User: The target is the Stage 0 sporulation protein A homolog from a Lachnospiraceae bacterium.

Target sequence: MPVRILVIDDEKPLLHMMTDTLHRVCSKQDEIVSFSSAKELRRCEDRHFDVAFIDVRLGNISGVTFAKELLKDSPKCNIIYVTADDTVQAGIFSTRPSGYILKPYTDEEIRAELDNLRYPVSK

Starting nanobody, numbered sequentially along the chain: QVQLQESGGGLVQPGGSLRLSCAASGDISSFAIAGWYRQSPGKQRELVATISSDGTTYHVYSVKGRFTISRENAKNAWYLQMNSLKPEDTGVYYCHARLLGRSRSWGQGTQVTVSS

Predicted starting complex, target first:
Amino acid sequence: MPVRILVIDDEKPLLHMMTDTLHRVCSKQDEIVSFSSAKELRRCEDRHFDVAFIDVRLGNISGVTFAKELLKDSPKCNIIYVTADDTVQAGIFSTRPSGYILKPYTDEEIRAELDNLRYPVSK
Amino acid sequence: QVQLQESGGGLVQPGGSLRLSCAASGDISSFAIAGWYRQSPGKQRELVATISSDGTTYHVYSVKGRFTISRENAKNAWYLQMNSLKPEDTGVYYCHARLLGRSRSWGQGTQVTVSS
């Protein structure tokens, strides 16, 4: 079964970096959905995701806040936070994340996070 | 401990070129990814380009086609060739390295000024 992966980052160059990485490390059958803003979730008809790579800072809102909203519809989504610094944001652990990655990252680091998910995904 | 030192900045006219160098000291056998960031006056430091240990590169859209990152592992060095420079490229350029695990190192910065 294809894995459905969300990527969200309000900085489009960094969004593109992650989608390029995922296209290299994931199966061609996997679905990669990218948002440049949190508002796109409300416009998304299928809000079920197996994995979400979420930038900790999404403009004026927290990636933690976005993750909480996502988890209402996808309570077993594997949350992987992506951050520019190593300061842990308040409330991050309340979303029970599967991972936490510093930017910039390598293909191998993304592959390792996908191989060590908290919640199982169909294969 | 890894220490990074930039060189090659300066004043250049629009359309000109500069080549930035980053020299690393200490043990860099554990480098995962090397890169360049820049900071324009009054703005946050932003990613410019990266190169991983396997040679995979990434350049942000605003510099793609004009800047080229390269790495010389034997010399513990990486470079940013900057062509077709624009006034918008003015800023302090920092070399950056992320080691295996979660450690990272920054250079002290080199000024690039693109002005007529």

Reply: However plausible they seem, the structures and binding effects discussed here are computed predictions, not measurements.

User: The binder's Thr50, in CDR2, rests against target Pro104, while its Gly101, in CDR3, makes no lasting contact. Would T50V+G101Q give a stronger or weaker binder?

Reply: Much weaker, by prediction, with no reliable bound pose. Valine keeps threonine's shape but lacks its hydroxyl, and glutamine is less flexible than glycine, so either edit could be responsible. The starting design remains the template for further edits.

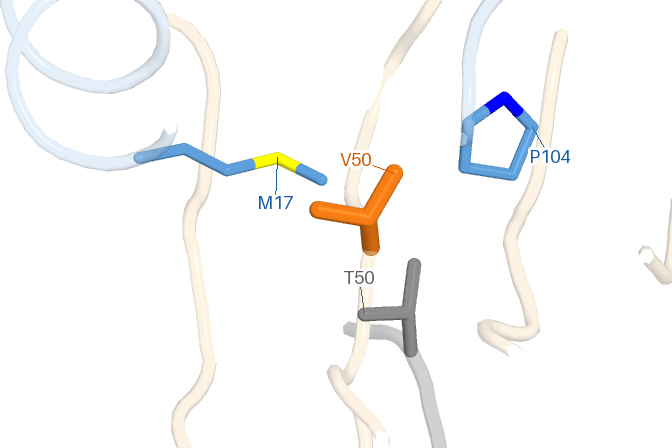
T50V near target Met17 and Pro104, with the old side chain gray, the new one orange and target residues blue. The close-ups each come from a single predicted structure, whose polar contacts are dashed; some don't hold up in repeat predictions, and the text doesn't count them.

User: In CDR3, Arg98 lies against target Leu102, hydrogen-bonds to the Pro104 backbone and forms a salt bridge with Glu109. The binder's Arg102 touches target Tyr100 and bonds to its backbone. Would R98K+R102Y hurt the binder's grip?

Reply: Yes, it is predicted to weaken binding, and the pose becomes uncertain. Lysine keeps the charge but may not bridge a backbone and a carboxylate as arginine's branched tip can. Losing Arg102 could also matter.

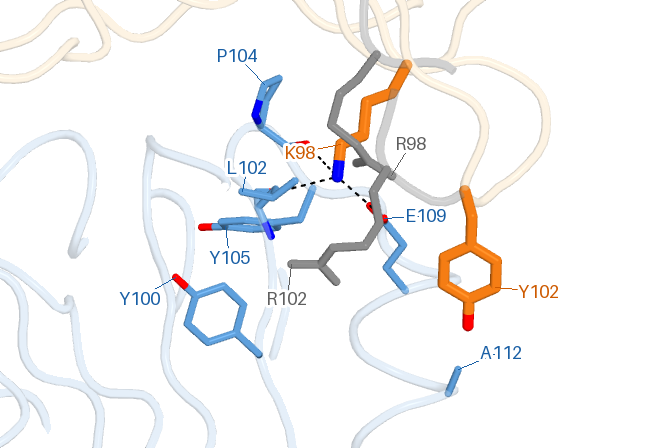
R98K+R102Y beside target Tyr100, Leu102, Pro104 and Glu109.

User: Thr50 meets target Pro104, and Ser52, also in CDR2, meets target Thr106. Is binding enhanced by T50D+S52I?

Reply: No, predicted binding is greatly diminished, with no dependable placement. Aspartate may bury a charge against the nonpolar proline ring, and isoleucine may crowd the space serine fills.

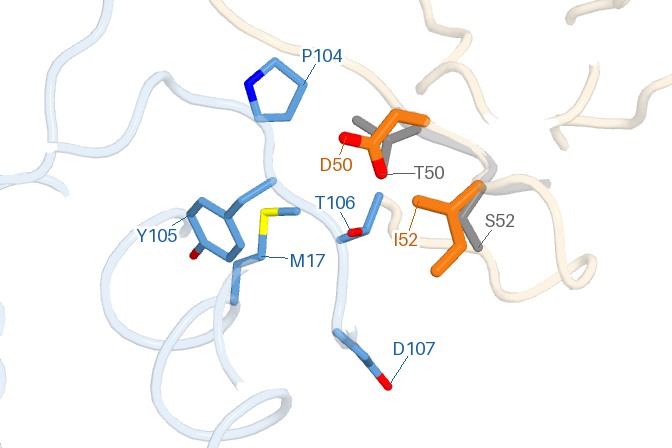
T50D+S52I, laid onto the template's pose, near target Pro104 and Thr106.

User: Tyr58, in CDR2, hydrogen-bonds to the backbone of target Pro13 and leans on Met17, both in a helix. Arg102 holds target Tyr100. After Y58D+R102K, how well does the nanobody bind?

Reply: Probably far less well, as the prediction finds no convincing pose. Aspartate lacks tyrosine's reach and broad ring, and might be repelled by target Asp20, though R102K could share the blame.

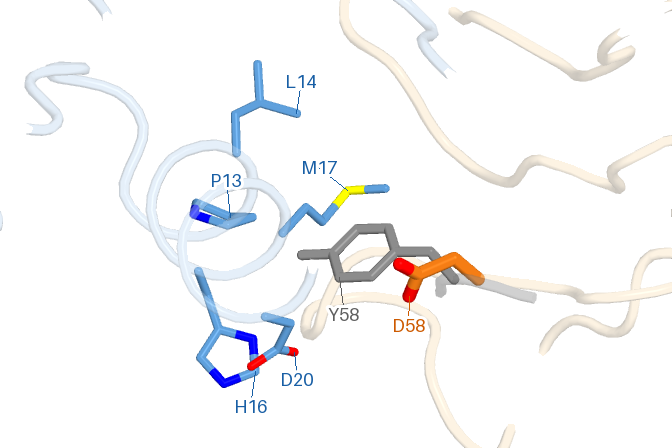
Y58D beside target Pro13, Met17 and Asp20.

User: Ser52 touches target Thr106, while Thr56, also in CDR2, has no consistent partner. Should I expect S52T+T56L to leave binding intact, or change it?

Reply: Expect a large change for the worse, with no trustworthy pose. Threonine adds only a methyl group, so position 52 may be very tight, unless the greasy Leu56 is the problem.

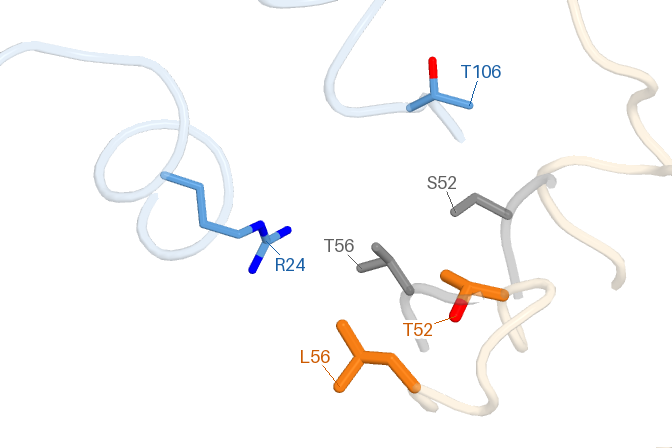
S52T+T56L near target Arg24 and Thr106.

User: Ala32, in CDR1, just grazes target Thr106, and Tyr58 grips target Pro13 and Met17. Would A32S+Y58H bind more strongly or more weakly?

Reply: Far more weakly in the prediction, which cannot place it reliably. Histidine is aromatic but shorter, and may miss the backbone that tyrosine's hydroxyl reaches. The effect of A32S cannot be separated out.

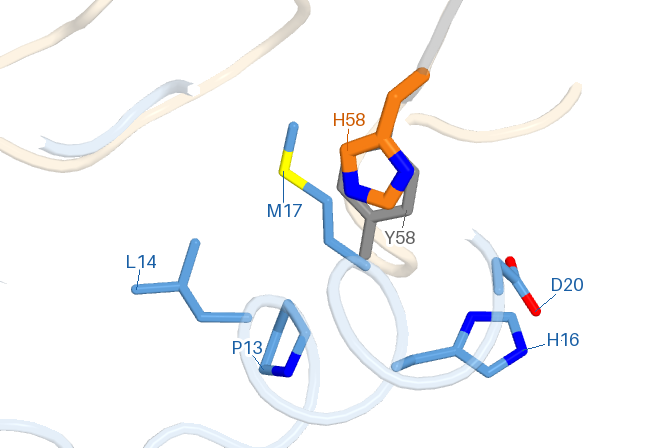
Y58H, laid onto the template's pose, near target Pro13 and Met17.

User: Arg98 engages target Leu102, Pro104 and Glu109, and Gly101 has no steady partner. Would R98V+G101S hurt the grip?

Reply: Yes, predicted binding weakens sharply and no clear pose emerges. Valine's side chain can supply neither the hydrogen bond nor the salt bridge, which seems the likelier cause, although serine may also stiffen the loop.

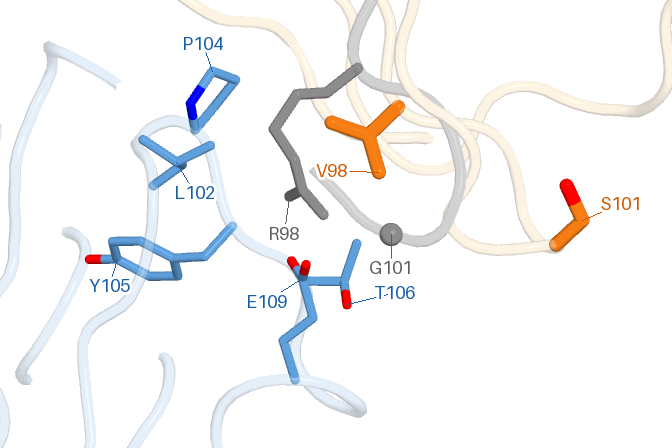
R98V+G101S near target Leu102, Pro104 and Glu109.

User: Ser52 sits against target Thr106, and Arg98 links target Pro104 to Glu109. Does S52F+R98P enhance binding?

Reply: No, computed binding drops steeply, without a credible pose. Phenylalanine may be too large for serine's place, while proline removes the charge and could distort CDR3.

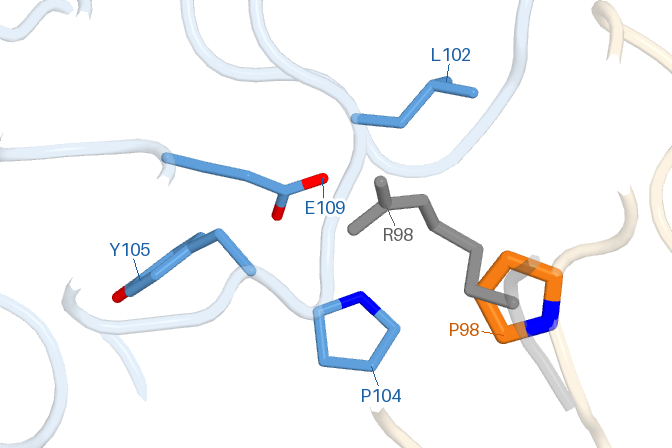
R98P, laid onto the template's pose, near target Leu102, Pro104 and Glu109.

User: Tyr58 holds the target's Pro13 and Met17, and Arg98 its Leu102, Pro104 and Glu109. How well does Y58L+R98H bind?

Reply: Much less well, according to the prediction, and its placement is unresolved. Leucine has no hydroxyl, and histidine is short and mostly uncharged, so polar anchors on both sides of the site probably disappear together.

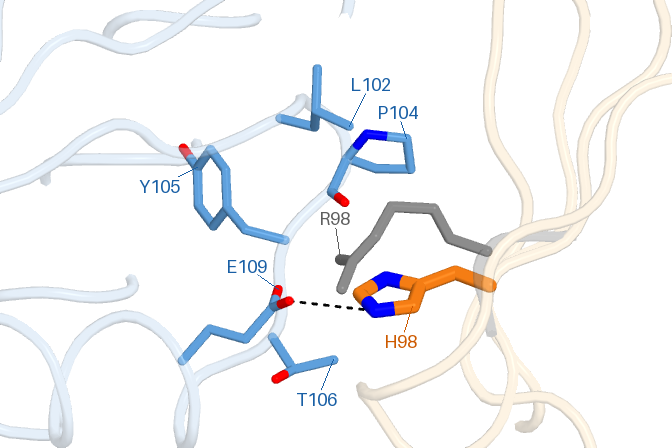
R98H near target Leu102, Pro104 and Glu109.

User: Again Ser52 starts against target Thr106, and Arg98 paired with target Glu109. Should S52K+R98W leave binding intact?

Reply: It is predicted to change greatly for the worse, with no settled pose. Tryptophan offers surface but no charge for the glutamate, and lysine may be too long for position 52. The mutant binds no better for having a positive charge there instead, at least as modelled.

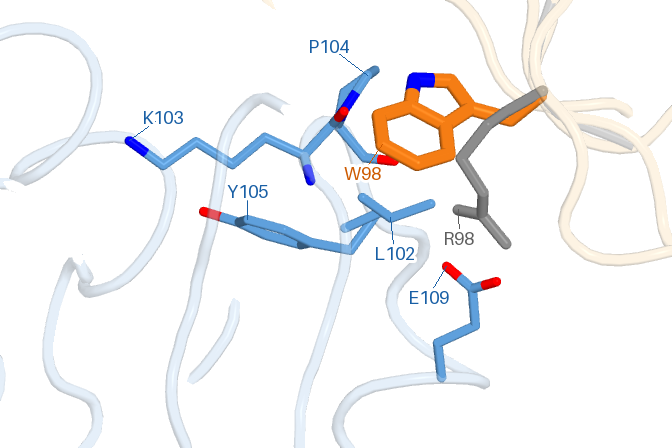
R98W, laid onto the template's pose, near target Leu102, Pro104 and Glu109.

User: Neither Ser53, in CDR2, nor Leu99, in CDR3, keeps a contact with the target. Would you call S53N+L99R a stronger or weaker binder?

Reply: Stronger, by prediction, so this mutant becomes the template. Neither new residue holds the target, but other contacts shift. Binder Tyr58 gains target His16, and binder Leu100 reaches target Glu109. Binder Arg104 settles against target Pro104 while losing its hydrogen bond to the Lys103 backbone. The edits may act indirectly through loop shape, and neither can be credited alone.

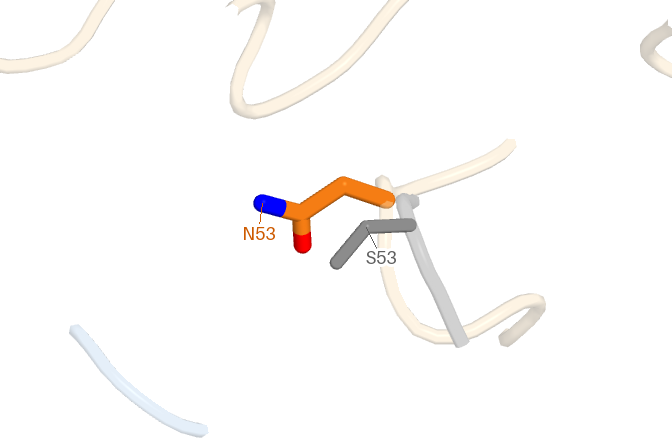
S53N, with no target residue close enough to be drawn.

User: Arg98 keeps its hold on target Leu102, Pro104 and Glu109, and the binder's Leu100, in CDR3, now touches that glutamate too. Would R98Y+L100Y hurt the grip?

Reply: Yes, predicted binding falls far below the template's, and the pose is no longer dependable. Tyrosine cannot form the salt bridge. Since every mutant lacking Arg98 has lost its pose, this says little about a ring at position 100.

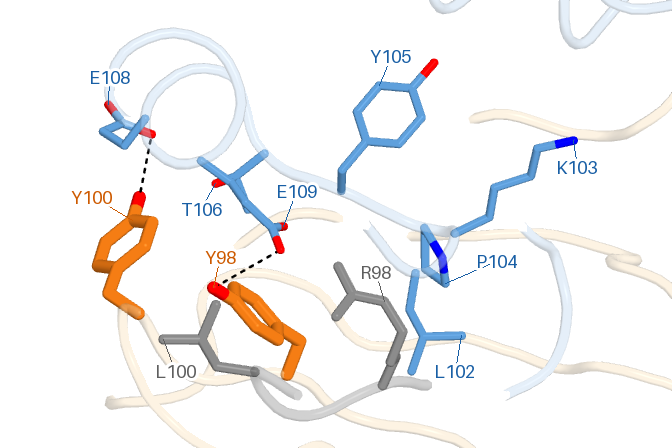
R98Y+L100Y near target Leu102, Pro104, Glu108 and Glu109.

User: Leu100 touches target Glu109, and the binder's Ser103, also in CDR3, hydrogen-bonds to the backbone of target Asp86. Is binding enhanced by L100W+S103T?

Reply: Yes, predicted binding is enhanced, and both edits join the template. Trp100 lies across target Glu108 and Glu109, while Thr103 gives up the hydrogen bond and has no steady contact. The broad indole may cover the glutamates' carbon stems better than leucine does, although no mutant separates the two edits.

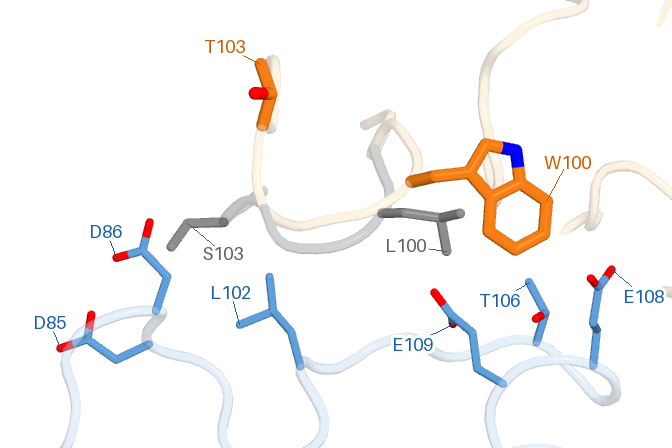
L100W+S103T near target Asp86, Glu108 and Glu109.

User: In this template, Ala32 brushes target Thr106 and Glu109, and the binder's Arg102 only skims target Leu102. After A32H+R102G, how well does it bind?

Reply: Far less well, the prediction says. His32 presses on target Thr106, and Gly102 still skims target Leu102. Binder Ile33 even gains target Tyr105, and Trp100 gains target Ala112. These contacts don't explain the loss. Histidine may crowd the interface, or removing arginine may cost favorable charge or loop support.

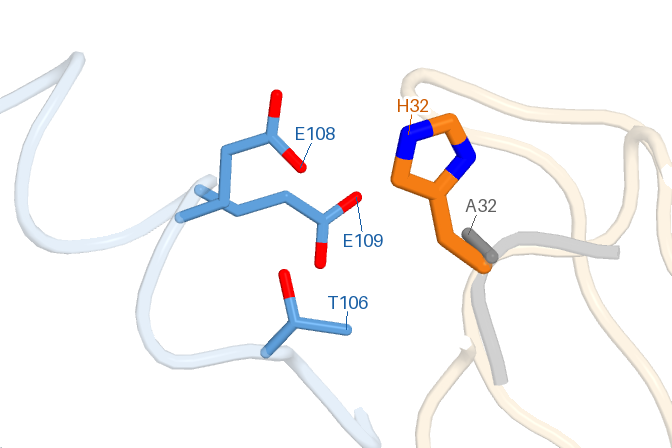
A32H near target Thr106, Glu108 and Glu109.

User: Tyr58 bonds to the target's Pro13 backbone and lies against His16 and Met17. The binder's Arg104, in CDR3, bonds to the backbone of target Ala84. Should I expect Y58N+R104L to leave binding intact?

Reply: No, expect a large change for the worse. Asn58 keeps target Met17 and hydrogen-bonds to target Arg24, but lets go of Pro13 and His16. Leu104 touches target Pro104 and loses the Ala84 bond. The new contacts apparently cannot make up for the lost backbone hydrogen bonds and tyrosine ring.

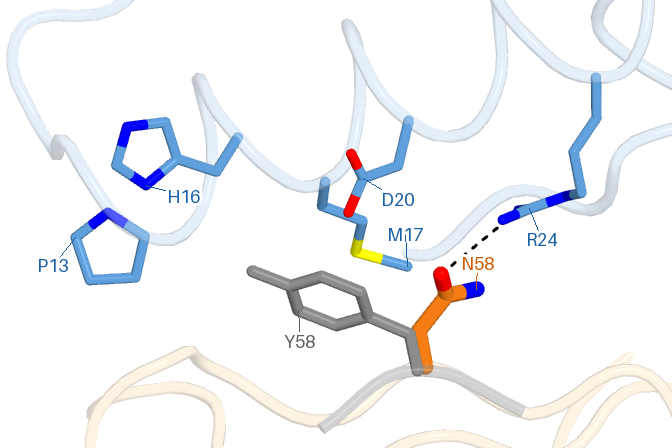
Y58N near target Pro13, His16, Met17 and Arg24.

User: Tyr58 spans target Pro13, His16 and Met17, and Gly101 now lightly touches target Leu102. Would Y58P+G101E be stronger or weaker?

Reply: Much weaker, as modelled. Neither new residue keeps a target contact, and binder Thr50 loses the contact it has with target Met17 in the template. Proline probably strips away the hold on that helix, while glutamate may be unwelcome near an acidic surface.

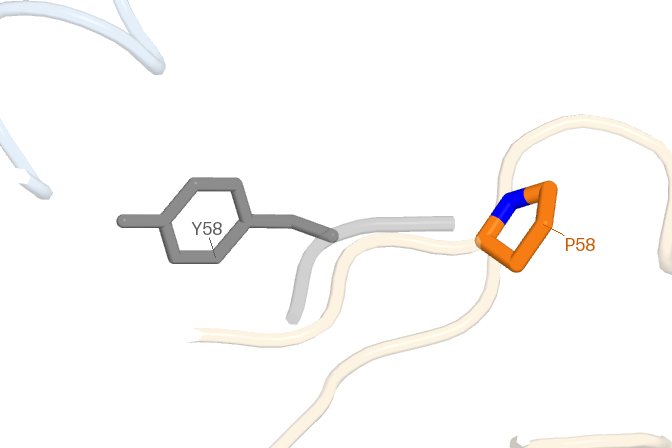
Y58P, with the template laid onto the mutant's pose and no target residue close enough to be drawn.

User: Ile33, in CDR1, rests on target Pro104, whose backbone Arg98 binds while also contacting Leu102 and Glu109. Would I33G+R98L hurt the grip?

Reply: Yes, it is predicted to weaken binding severely, leaving no reliable pose. Glycine removes nonpolar cover from the proline, and leucine cannot reproduce arginine's polar bonds, so that loop probably loses support from both.

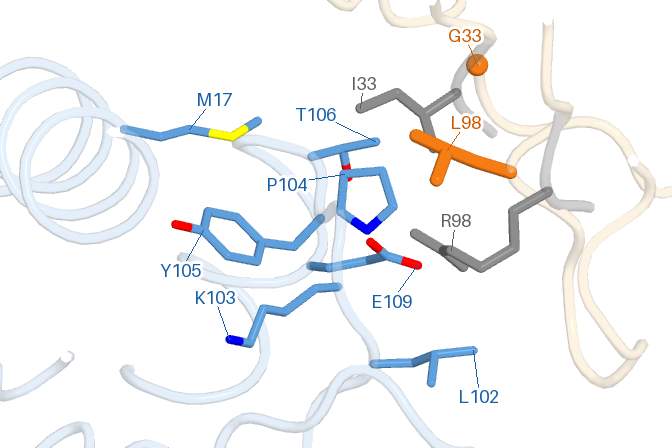
I33G+R98L, laid onto the template's pose, near target Leu102, Pro104 and Glu109.

User: Which design is best overall?

Reply: The template carrying S53N+L99R+L100W+S103T. It is predicted to bind far better than the starting design, with moderate confidence in its interface.

Its sequence: QVQLQESGGGLVQPGGSLRLSCAASGDISSFAIAGWYRQSPGKQRELVATISNDGTTYHVYSVKGRFTISRENAKNAWYLQMNSLKPEDTGVYYCHARRWGRTRSWGQGTQVTVSS

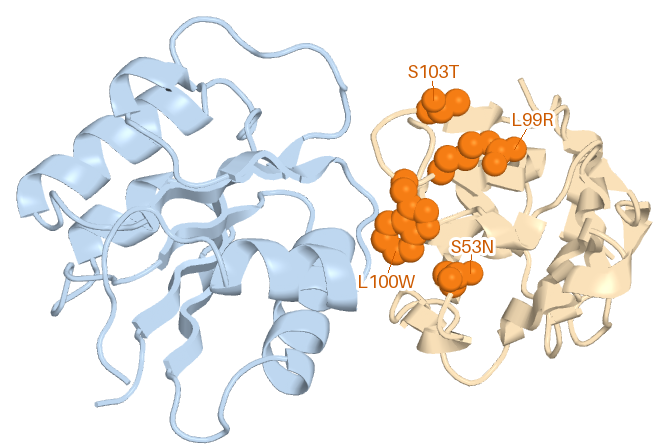
The whole final complex, target pale blue and binder pale orange, with side chains that differ from the start as orange spheres.

User: What does this target want from a binder?

Reply: The predictions favor a binder that surrounds the target's Pro104 loop and holds the helices on either side. Binder Ile33, Thr50 and His96 enclose that proline, with a small Ser52 against target Thr106. Arginine at 98 appears central, combining contact with target Leu102, a hydrogen bond to the Pro104 backbone and a salt bridge to Glu109. Every mutant replacing it loses its pose, even with lysine.

On the other side, the predictions favor tyrosine at 58, with its ring against target His16 and Met17 and a hydrogen bond to the Pro13 backbone. Framework Val60 and Tyr61 support it on the same helix. At the edges, they favor a broad Trp100 over target Glu108 and Glu109, and Arg104 reaching the backbone of target Ala84.

They disfavor replacing Arg98 or Tyr58, enlarging Ser52 and, less clearly, altering Ala32, Thr50, Gly101 or Arg102. All edits come in pairs, so each of these assignments is an inference. Binder Asp54 also sits close to the like-charged target Asp107, a possible repulsion that remains untested. The predicted gains come from editing peripheral positions while the central anchors stay in place.